The residue that stands out at this site is a leucine on the target, placed where a helix gives way to a loop. In the starting design, side chains from two binder helices and the loop between them all rested on it. The target is yeast vacuolar protein sorting-associated protein 28 (Vps28), a subunit of the ESCRT-I complex, and the binder is a helical minibinder of 94 residues. Every structure and every effect below was computed, judged from how a structure prediction model saw the interface, and no experiment has confirmed any of it.

Target sequence: HHHMFNAKYVAEATGNFITVMDALKLNYNAKDQLHPLLAELLISINRVTRDDFENRSKLIDWIVRINKLSIGDTLTETQIRELLFDLELAYKSFYALLD

Starting binder sequence: QQTAEELEELLDELIEELLEEAYVLESSGSARDIAVGKVLERFAYRAARIIRFAIRRAESGNGDNPVSFETIKEAIESLESAFELLAEIVERRQ

Computed backbone of the complex, before any changes:
């Protein structure tokens, strides 16, 4: 099924996905760098659709986990790799909805 | 250094191209195209800021787990594919 999605919202969410994944690949690991990017991503996804897709809930889980960190805390290398993997799968699933 | 300067030049050239595409949409007269163009412009500026910070961090020497110039180059080169994807999304929605 093809859904009619707003072009501005789709472009914003897609750009936000790419931005967060690029930041992680470039080893951005601080709470105060990552939390705003992830929150903005989730908000932009919500503007596109209320439909579930694989790993959508993991984005929420990561925001909660990162929010519990203290200001100035960083994620470990293992957490960065896990987050990137979760985001890449969420992105592929999100992109499949747009088809 | 020489490698960091080359990466900054590559980044600047690509970002300029991406911004030109965004500005074409912003000049269209269509409210939808203007809004999409502003989203693309924002994406380009954010990508530039993120990558330039990574270049300067790598140039200045070793912090914890510095990213290699090769990894940064890969990020710059992927921007073209990302913009093509965003443009494709816009075309499908027209």
């Amino acid at each position: 099924h093809h859904h009619m999605f707003n072009a501005k919202y789709v472009a914003e969410a897609t750009g936000n996905f790419i931005t967060v994944m690029d930041a992680l690949k470039l080893n951005y690991n601080a709470k105060d760098q990552l939390h705003p990017l992830l929150a903005e991503l989730l908000i932009s996804i919500n503007r596109v659709t209320r439909d579930d897709f694989e790993n959508r809930s993991k984005l929420i889980d990561w925001i909660v986990r990162i929010n519990k960190l203290s200001i100035g805390d960083t994620l470990t290398e293992t957490q960065i790799r896990e987050l990137l993997f979760d985001l890449e799968l969420a992105y592929k699933s999100f992109y499949a909805l747009l088809d | 250094q020489q490698t960091a300067e080359e990466l900054e030049e590559l980044l600047d050239e690509l970002i300029e191209e991406l911004l030109e595409e965004a500005y074409v949409l912003e000049s269209s007269g269509s409210a939808r195209d203007i809004a999409v163009g502003k989203v693309l412009e924002r994406f380009a500026y954010r990508a530039a800021r993120i990558i330039r910070f990574a270049i300067r961090r790598a140039e200045s020497g070793n912090g914890d787990n510095p990213v290699s110039f090769e990894t940064i180059k890969e990020a710059i080169e992927s921007l073209e594919s990302a913009f093509e994807l965003l443009a494709e999304i816009v075309e499908r929605r027209q």

That leucine is the target's Leu26. In the starting design, binder helix 2 ran past it and past the target's Tyr28, Gly15 and Ile18, with Arg42 and Arg46 reaching the acidic Glu12 and Glu40. Binder helix 3 covered the target's Ala11, Thr14 and Val10. Each mutant below was built on the best design so far, and a change was kept only if the predicted binding improved.

The first mutant was Ala75Gly, and the binder was predicted to bind the target about as before. Residue 75 is on binder helix 3, where the alanine packed against the target's Leu26. Glycine made no steady contact there. Alanine offers only a methyl group, so there was probably little to lose. The change was not carried forward.

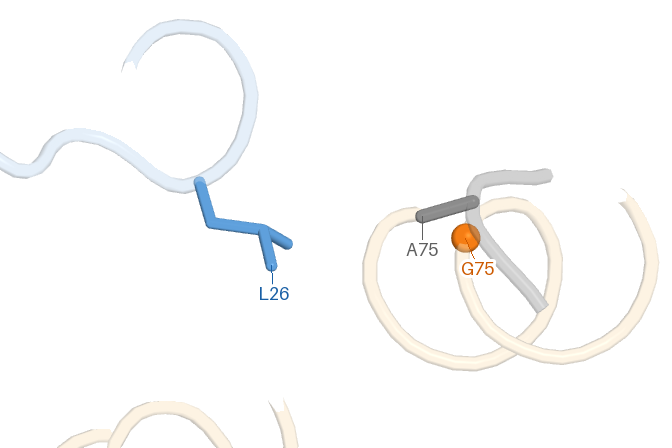
Ala75Gly on the binder, with the old side chain in gray, the new one in orange and the target's Leu26 in blue. Dashes in these pictures mark polar contacts in a single prediction; a bond that most other predictions lack is treated as absent in the text.

In simulations of the complex, the Ile50Lys/Ile51Val/Arg57Lys mutant was predicted to bind far less favorably than the best design so far. Ile50, on helix 2, packed on the target's Ala23 and Tyr28, and its backbone hydrogen-bonded to Tyr28. Lys50 kept all of that in the model, so the local contacts don't explain the drop. Elsewhere, Arg57 lost its light touch on the target's Leu26 and Asn27, and Arg46 lost its hydrogen bond to Asn16. A charged lysine may simply suit this largely apolar spot badly, but three changes came together and none can be blamed alone. The starting design stayed in place.

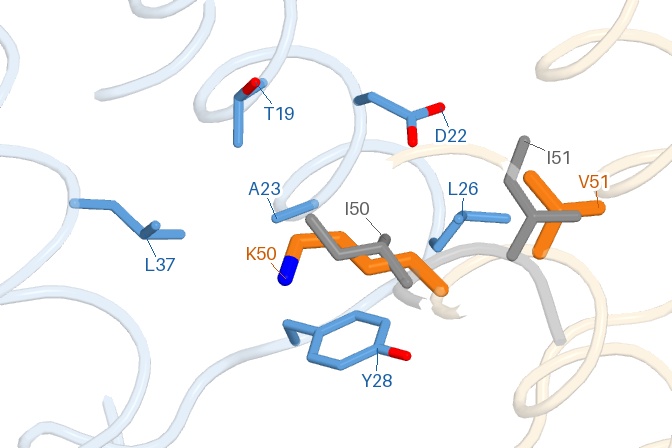
Ile50Lys and Ile51Val on the binder, near the target's Ala23, Leu26 and Tyr28.

Think of Val39Asp as a predicted downgrade to binding, and a plain one. Val39 sits on helix 2 and packed on the target's Lys8, Ala11 and Glu12. The aspartate put a negative charge close to Glu12, which is negative too, and repulsion between them is the likely reason. New hydrogen bonds from the binder's Asn65 and Pro66 to the target's Asn27 did not make up for it. Valine stayed.

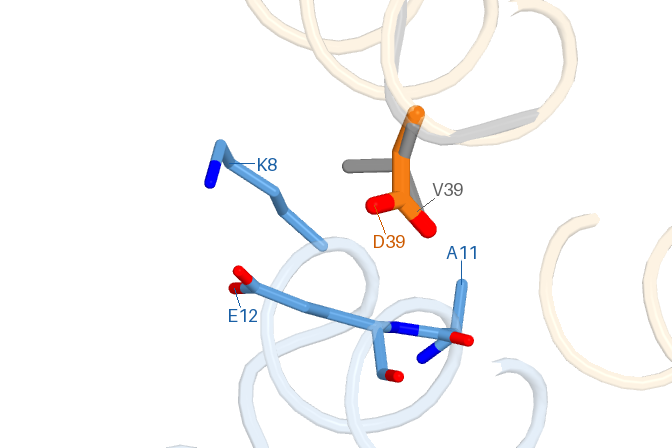
Val39Asp on the binder, facing the target's Lys8, Ala11 and Glu12.

With Ile89Val, the binder was predicted to bind the target about as before. Ile89 is on helix 3 and packed on the target's Val10 and Thr14, while the valine packed on Val10 only. Both side chains are branched and greasy, and the small loss of size apparently mattered little here. The isoleucine was retained.

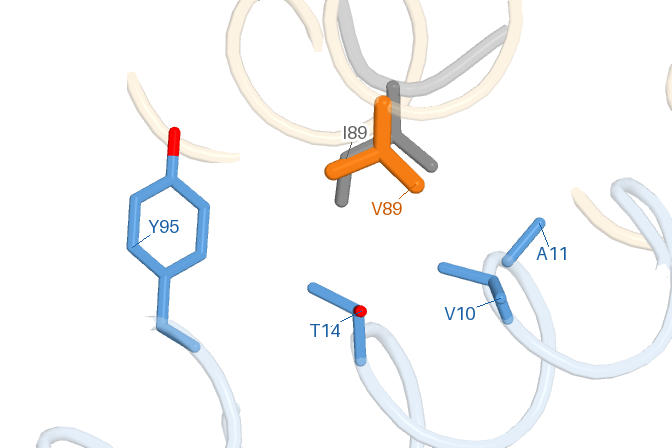
Ile89Val on the binder, beside the target's Val10 and Thr14.

In simulations of the complex, the Phe53Leu mutant was predicted to bind about as favorably as the best design so far. Phe53, on helix 2, packed on the target's Tyr28, and so did the leucine. It looks as if a greasy side chain was enough at this spot, with no special need for an aromatic ring. Phe53 stayed in the design.

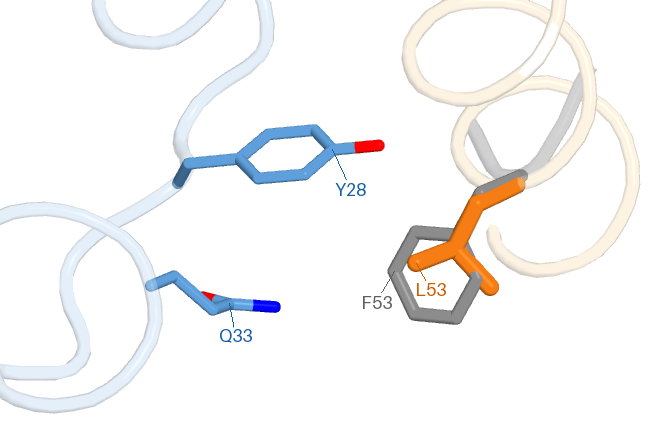
Phe53Leu on the binder, with the target's Tyr28 and Gln33.

Think of Arg46Leu as a plain downgrade to predicted binding. Arg46 sits mid-helix 2, where it hydrogen-bonded to the target's Asn16 and formed a salt bridge with Glu40. The leucine packed on the target's Thr19 instead. Losing the positive charge left Glu40 without that partner, which probably cost more than the new packing returned. The arginine was kept.

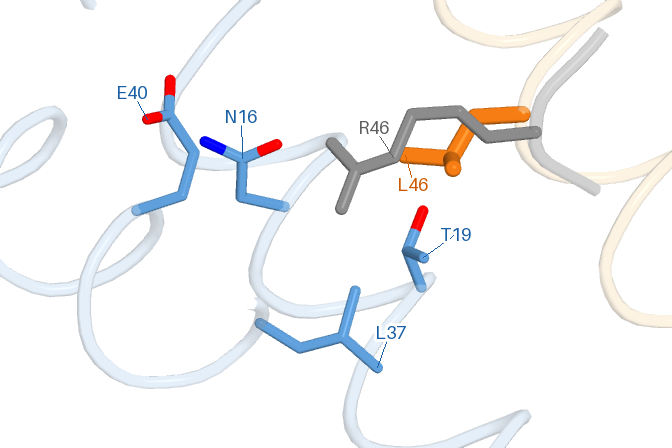
Arg46Leu on the binder, among the target's Asn16, Thr19 and Glu40.

With Arg93Leu, the binder was predicted to bind the target more readily, by a plain margin. Residue 93 is near the end of helix 3. The arginine packed on the target's Ala7, and its side chain hydrogen-bonded to the backbone of Leu98. The leucine gave up that hydrogen bond but packed on both Ala7 and Val10. Those neighbors are apolar, so a greasy side chain is probably the better match. Arg46 and Ile50 also came to pack on the target's Thr19. This mutant became the best design so far, and everything after it carried Leu93.

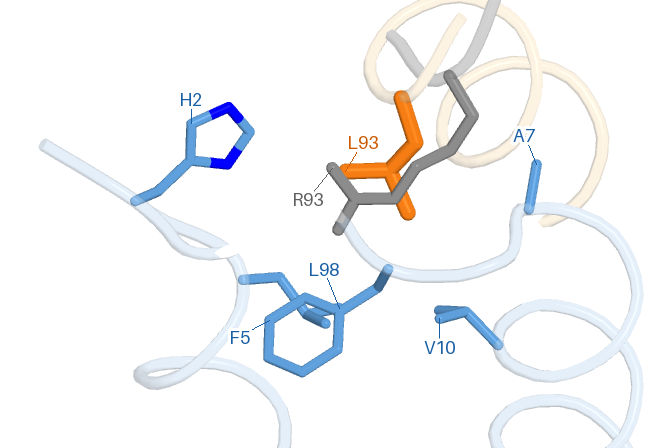
Arg93Leu on the binder, with the target's Ala7, Val10 and Leu98.

In simulations of the complex, the Val39Asp/Arg42Gln/Ile51Val mutant was predicted to bind far less favorably than the best design so far. Asp39 again lay close to the target's Glu12, like charge against like. Gln42, also on helix 2, had no steady contact, whereas Arg42 had held a salt bridge with that same Glu12. Residue 51 only grazed Leu26 before and after. Val39Asp had already looked harmful alone, and losing the arginine's charge may have added to it, though these trials can't separate the shares. None of the three changes was kept.

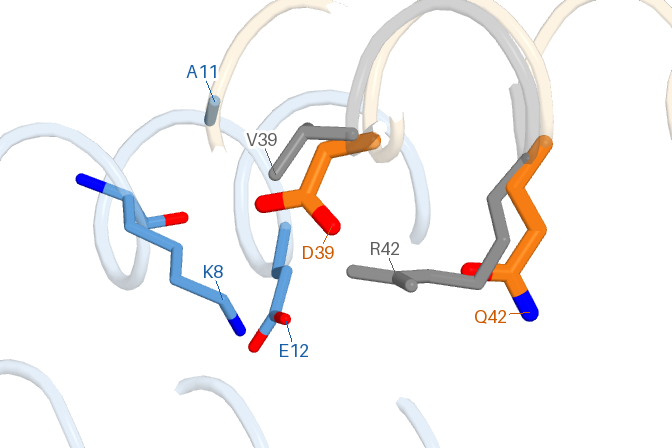
Val39Asp and Arg42Gln on the binder, near the target's Lys8, Ala11 and Glu12.

Think of Glu80Lys as a neutral change for predicted binding. Residue 80 is on helix 3 and had no steady contact with the target, as glutamate or as lysine. That fits the flat result: a side chain that doesn't reach the target has little direct say in binding, even when its charge is reversed. Glu80 stayed.

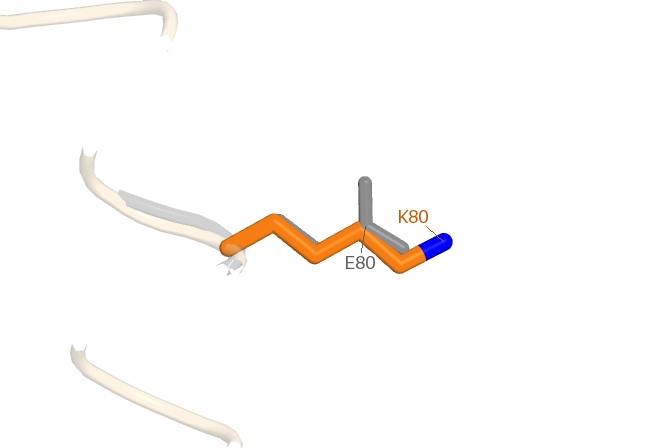
Glu80Lys on the binder, where no target residue is close enough to be drawn.

With Phe53Asn, the binder was predicted to bind the target about as before. This is the helix 2 position facing the target's Tyr28. The asparagine still packed on Tyr28 and added a hydrogen bond to it, which may have offset the loss of the ring. Other contacts shifted as well: the binder's Arg42 swapped its salt bridge from Glu12 to Glu40, and Ile50 lost its packing on Thr19. Phenylalanine was kept.

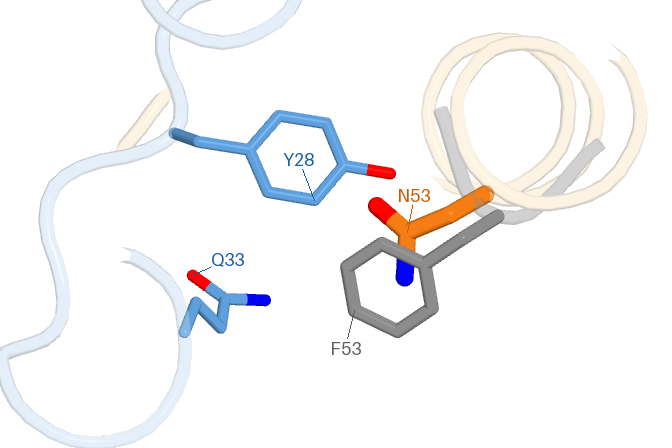
Phe53Asn on the binder, with the target's Tyr28 and Gln33.

In simulations of the complex, the Asn65Phe/Val67Ala/Ala75Val mutant was predicted to bind more favorably than the best design so far, again by a plain margin. Residues 65 and 67 are in the loop between helices 2 and 3. Asn65 packed on the target's Asn27, with a backbone hydrogen bond to it. Phe65 kept both and also packed on Asn29, Glu77 and Ile80. Ala67 still packed on Leu26 but no longer on Asn27, and Val75, on helix 3, packed on Asp22 as well as Leu26. The larger surface of the phenylalanine is a plausible source of the gain, but the three changes were never tested apart. All three were carried forward as the new best design so far.

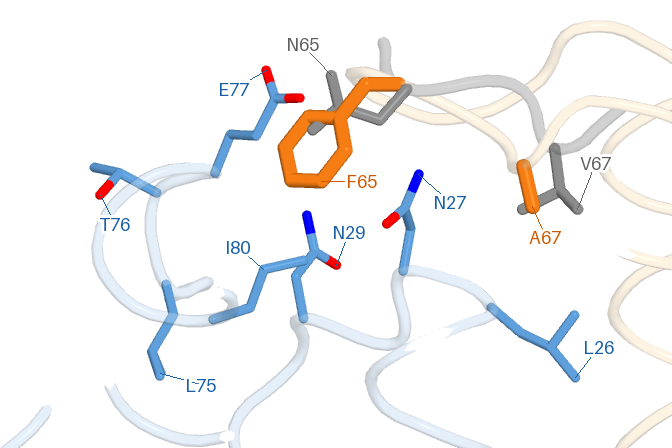
Asn65Phe and Val67Ala on the binder, with the target's Leu26, Asn27, Asn29, Glu77 and Ile80.

Think of Arg46Ile/Ile51Gln/Pro66Ser as a large downgrade to predicted binding. The model could not settle on a trustworthy arrangement for this complex, so there are no new contacts to read. Before the change, the binder's Arg46 hydrogen-bonded to the target's Asn16 and paired with Glu40, while Ile51 and Pro66 only brushed Leu26 and Asn27. Losing the arginine's charge is a reasonable suspect, given what leucine did there, but the other two changes can't be cleared. The previous best was retained.

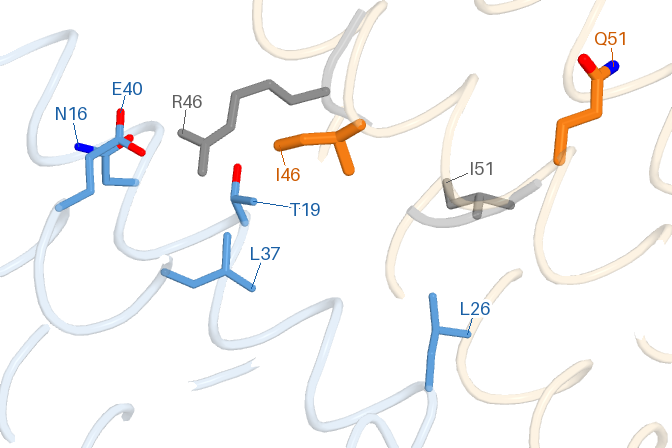
Arg46Ile and Ile51Gln on the binder, laid onto the earlier design's pose near the target's Asn16, Leu26 and Glu40.

With Ala67Tyr, the binder was predicted to bind the target less readily, by a plain margin. Ala67 packed on the target's Leu26. The tyrosine did more locally, packing on Leu26 and Asn27, with a side-chain hydrogen bond to the backbone of Leu26. Meanwhile the neighboring Phe65 lost its backbone hydrogen bond to Asn27 and its packing on Asn27 and Glu77. The bulky tyrosine probably gained its contacts at the expense of Phe65. The alanine stayed.

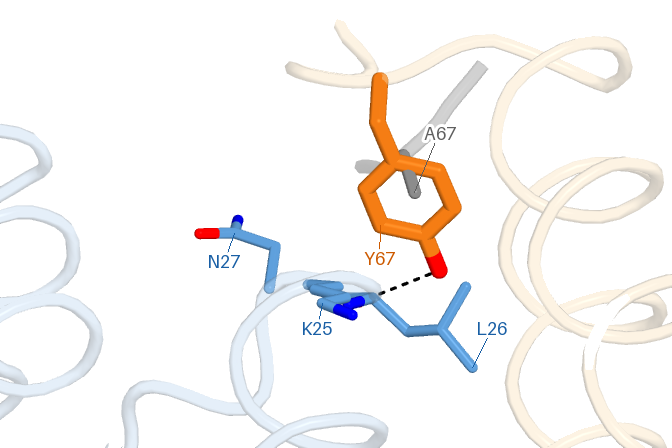
Ala67Tyr on the binder, with the target's Lys25, Leu26 and Asn27.

In simulations of the complex, the Phe43Tyr mutant was predicted to bind about as favorably as the best design so far. Phe43, on helix 2, packed on the target's Gly15 and Ile18, and the tyrosine did the same. Both carry an aromatic ring of similar size, which probably explains the tie. Phe65 lost its packing on the target's Ile80, with no visible penalty overall. Phe43 was kept.

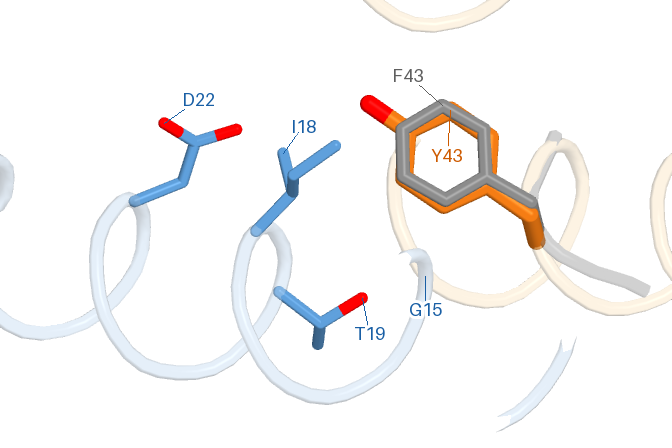
Phe43Tyr on the binder, against the target's Gly15 and Ile18.

Think of Arg49Asn as a neutral change for predicted binding. Residue 49, on helix 2, only grazed the target's Tyr28, whether it was arginine or asparagine. With so little contact to begin with, swapping a long charged side chain for a short polar one probably had little to disturb. Arg49 stayed.

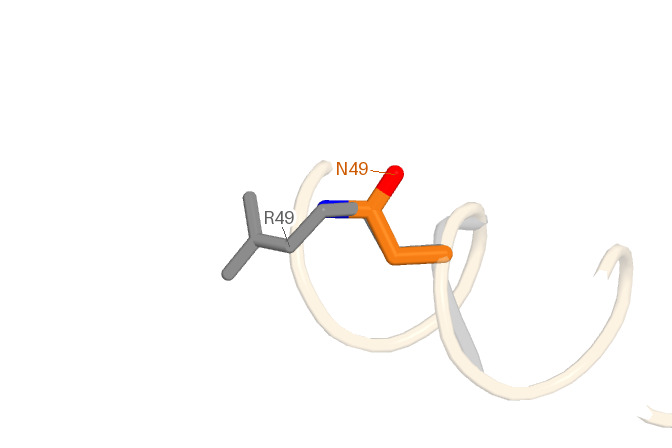
Arg49Asn on the binder, where no target residue is close enough to be drawn.

With Phe53Ile/Ile72Ala/Leu85Ile, the binder was predicted to bind the target about as before. Each change loosened something: Ile53 only brushed the target's Tyr28, Ala72 (helix 3) only brushed Leu26, and Ile85 (helix 3) lightly touched Thr14, Tyr91 and Tyr95 where Leu85 had packed on Tyr95. The contacts alone would suggest some loss, and they don't explain why none appeared. The best design so far was unchanged.

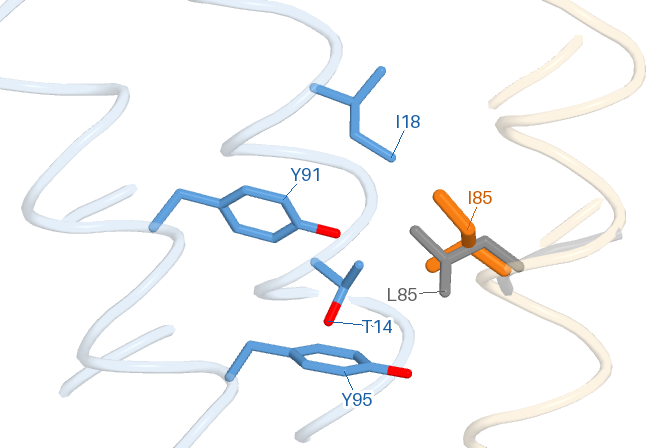
Leu85Ile on the binder, with the target's Thr14, Tyr91 and Tyr95.

In simulations of the complex, the Glu20Ala/Ala35Glu/Leu86Gln mutant was predicted to bind about as favorably as the best design so far. Residue 20, on helix 1, had no steady contact either way. Glu35, on helix 2, now packed on the target's Lys8, where opposite charges should be compatible. On helix 3, Leu86 had packed on Ala11, Thr14 and Gly15; Gln86 kept the last two and hydrogen-bonded through its side chain to the backbone of Ala11. Which changes helped or hurt, if any, can't be told from this mutant. None was kept.

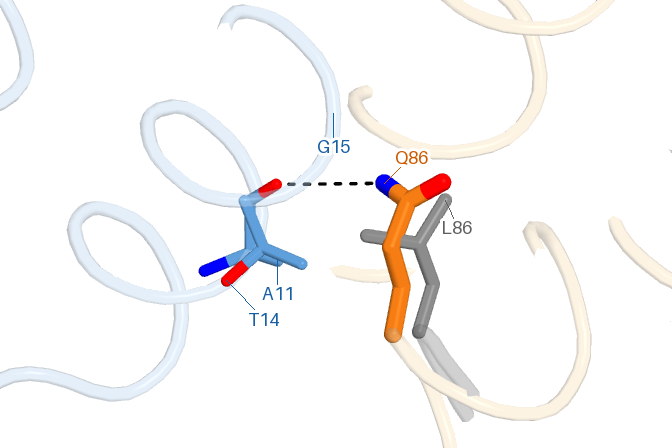
Leu86Gln on the binder, in the mutant that also carried Glu20Ala and Ala35Glu, with the target's Ala11, Thr14 and Gly15.

Think of Leu86Gln, made alone, as a neutral change for predicted binding. Gln86 made the same contacts as in the triple mutant, including the hydrogen bond to the backbone of the target's Ala11. That bond may have compensated for the greasy packing lost on Ala11. Nearby, the binder's Val36 and Val90 picked up packing on the target's Ala7, while Ile89 lost Val10. Leucine stayed at 86.

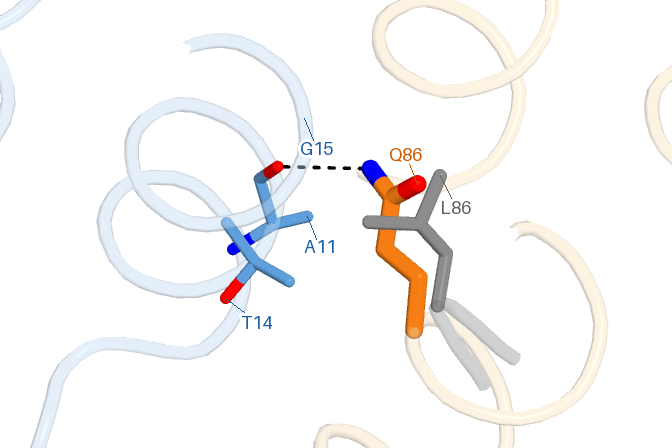
Leu86Gln on the binder as a single change, with the target's Ala11, Thr14 and Gly15.

With Arg49Leu/Ala67Leu/Leu93Phe, the binder was predicted to bind the target about as before. Leu49 still only grazed the target's Tyr28, and Leu67 packed on Leu26 just as the alanine had. Phe93 packed on Phe5, Ala7 and Val10, as Leu93 did, and added Leu98. Phe65 lost its backbone hydrogen bond to Asn27. Phenylalanine is as apolar as leucine, which fits the tie at 93, though the three effects can't be separated. These changes were dropped.

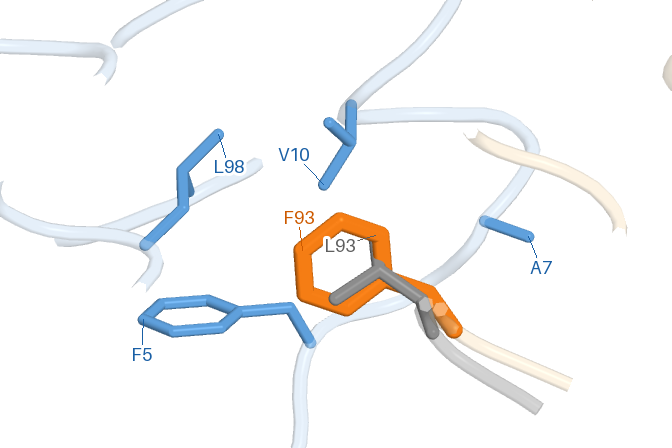
Leu93Phe on the binder, with the target's Phe5, Ala7, Val10 and Leu98.

The overall best was therefore the design carrying Arg93Leu plus Asn65Phe/Val67Ala/Ala75Val, predicted to bind plainly better than the starting design.

Final binder sequence: QQTAEELEELLDELIEELLEEAYVLESSGSARDIAVGKVLERFAYRAARIIRFAIRRAESGNGDFPASFETIKEVIESLESAFELLAEIVERLQ

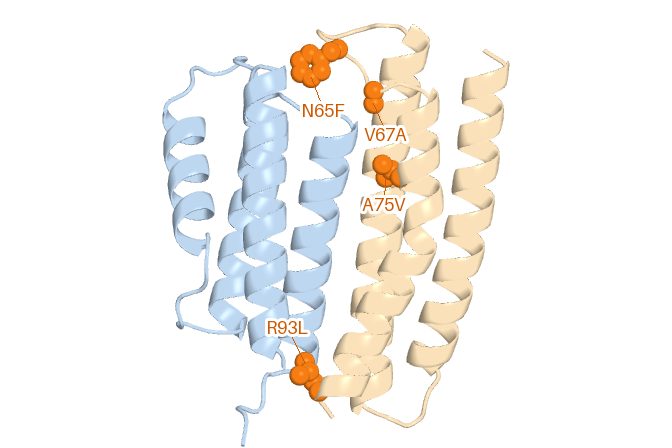
The whole final complex, with the target in pale blue, the binder in pale orange and the side chains that differ from the start as orange spheres.

So what does this target want from a binder? The predictions favor a greasy residue at binder position 93, over the target's Ala7 and Val10: leucine beat arginine there, and phenylalanine held level in a combined mutant. They favor keeping arginine at 46, within reach of the target's Asn16 and Glu40, since leucine alone did worse and isoleucine was part of a mutant that lost its pose. Arginine at 42 also faces acidic Glu12 and Glu40, but its loss was only tested alongside other changes. Position 39 should stay uncharged and greasy, and a negative charge beside Glu12 is the clearest thing to avoid.

Around Leu26 and Asn27, the predictions favor phenylalanine at 65 with a small alanine at 67 and valine at 75, as a set whose shares are unknown. Tyrosine at 67 is best avoided; leucine there was tolerated in a combined mutant. Lysine at 50, beside Ala23 and Tyr28, is a poor bet, though it was never tested alone.

Other positions were forgiving. An aromatic at 43 suited Gly15 and Ile18 as phenylalanine or tyrosine, 86 accepted leucine or glutamine, and 89 accepted isoleucine or valine. Position 53 took leucine or asparagine without a predicted cost, and 49 and 80 mattered little. Those are the places where the predictions leave room to change a residue for other reasons.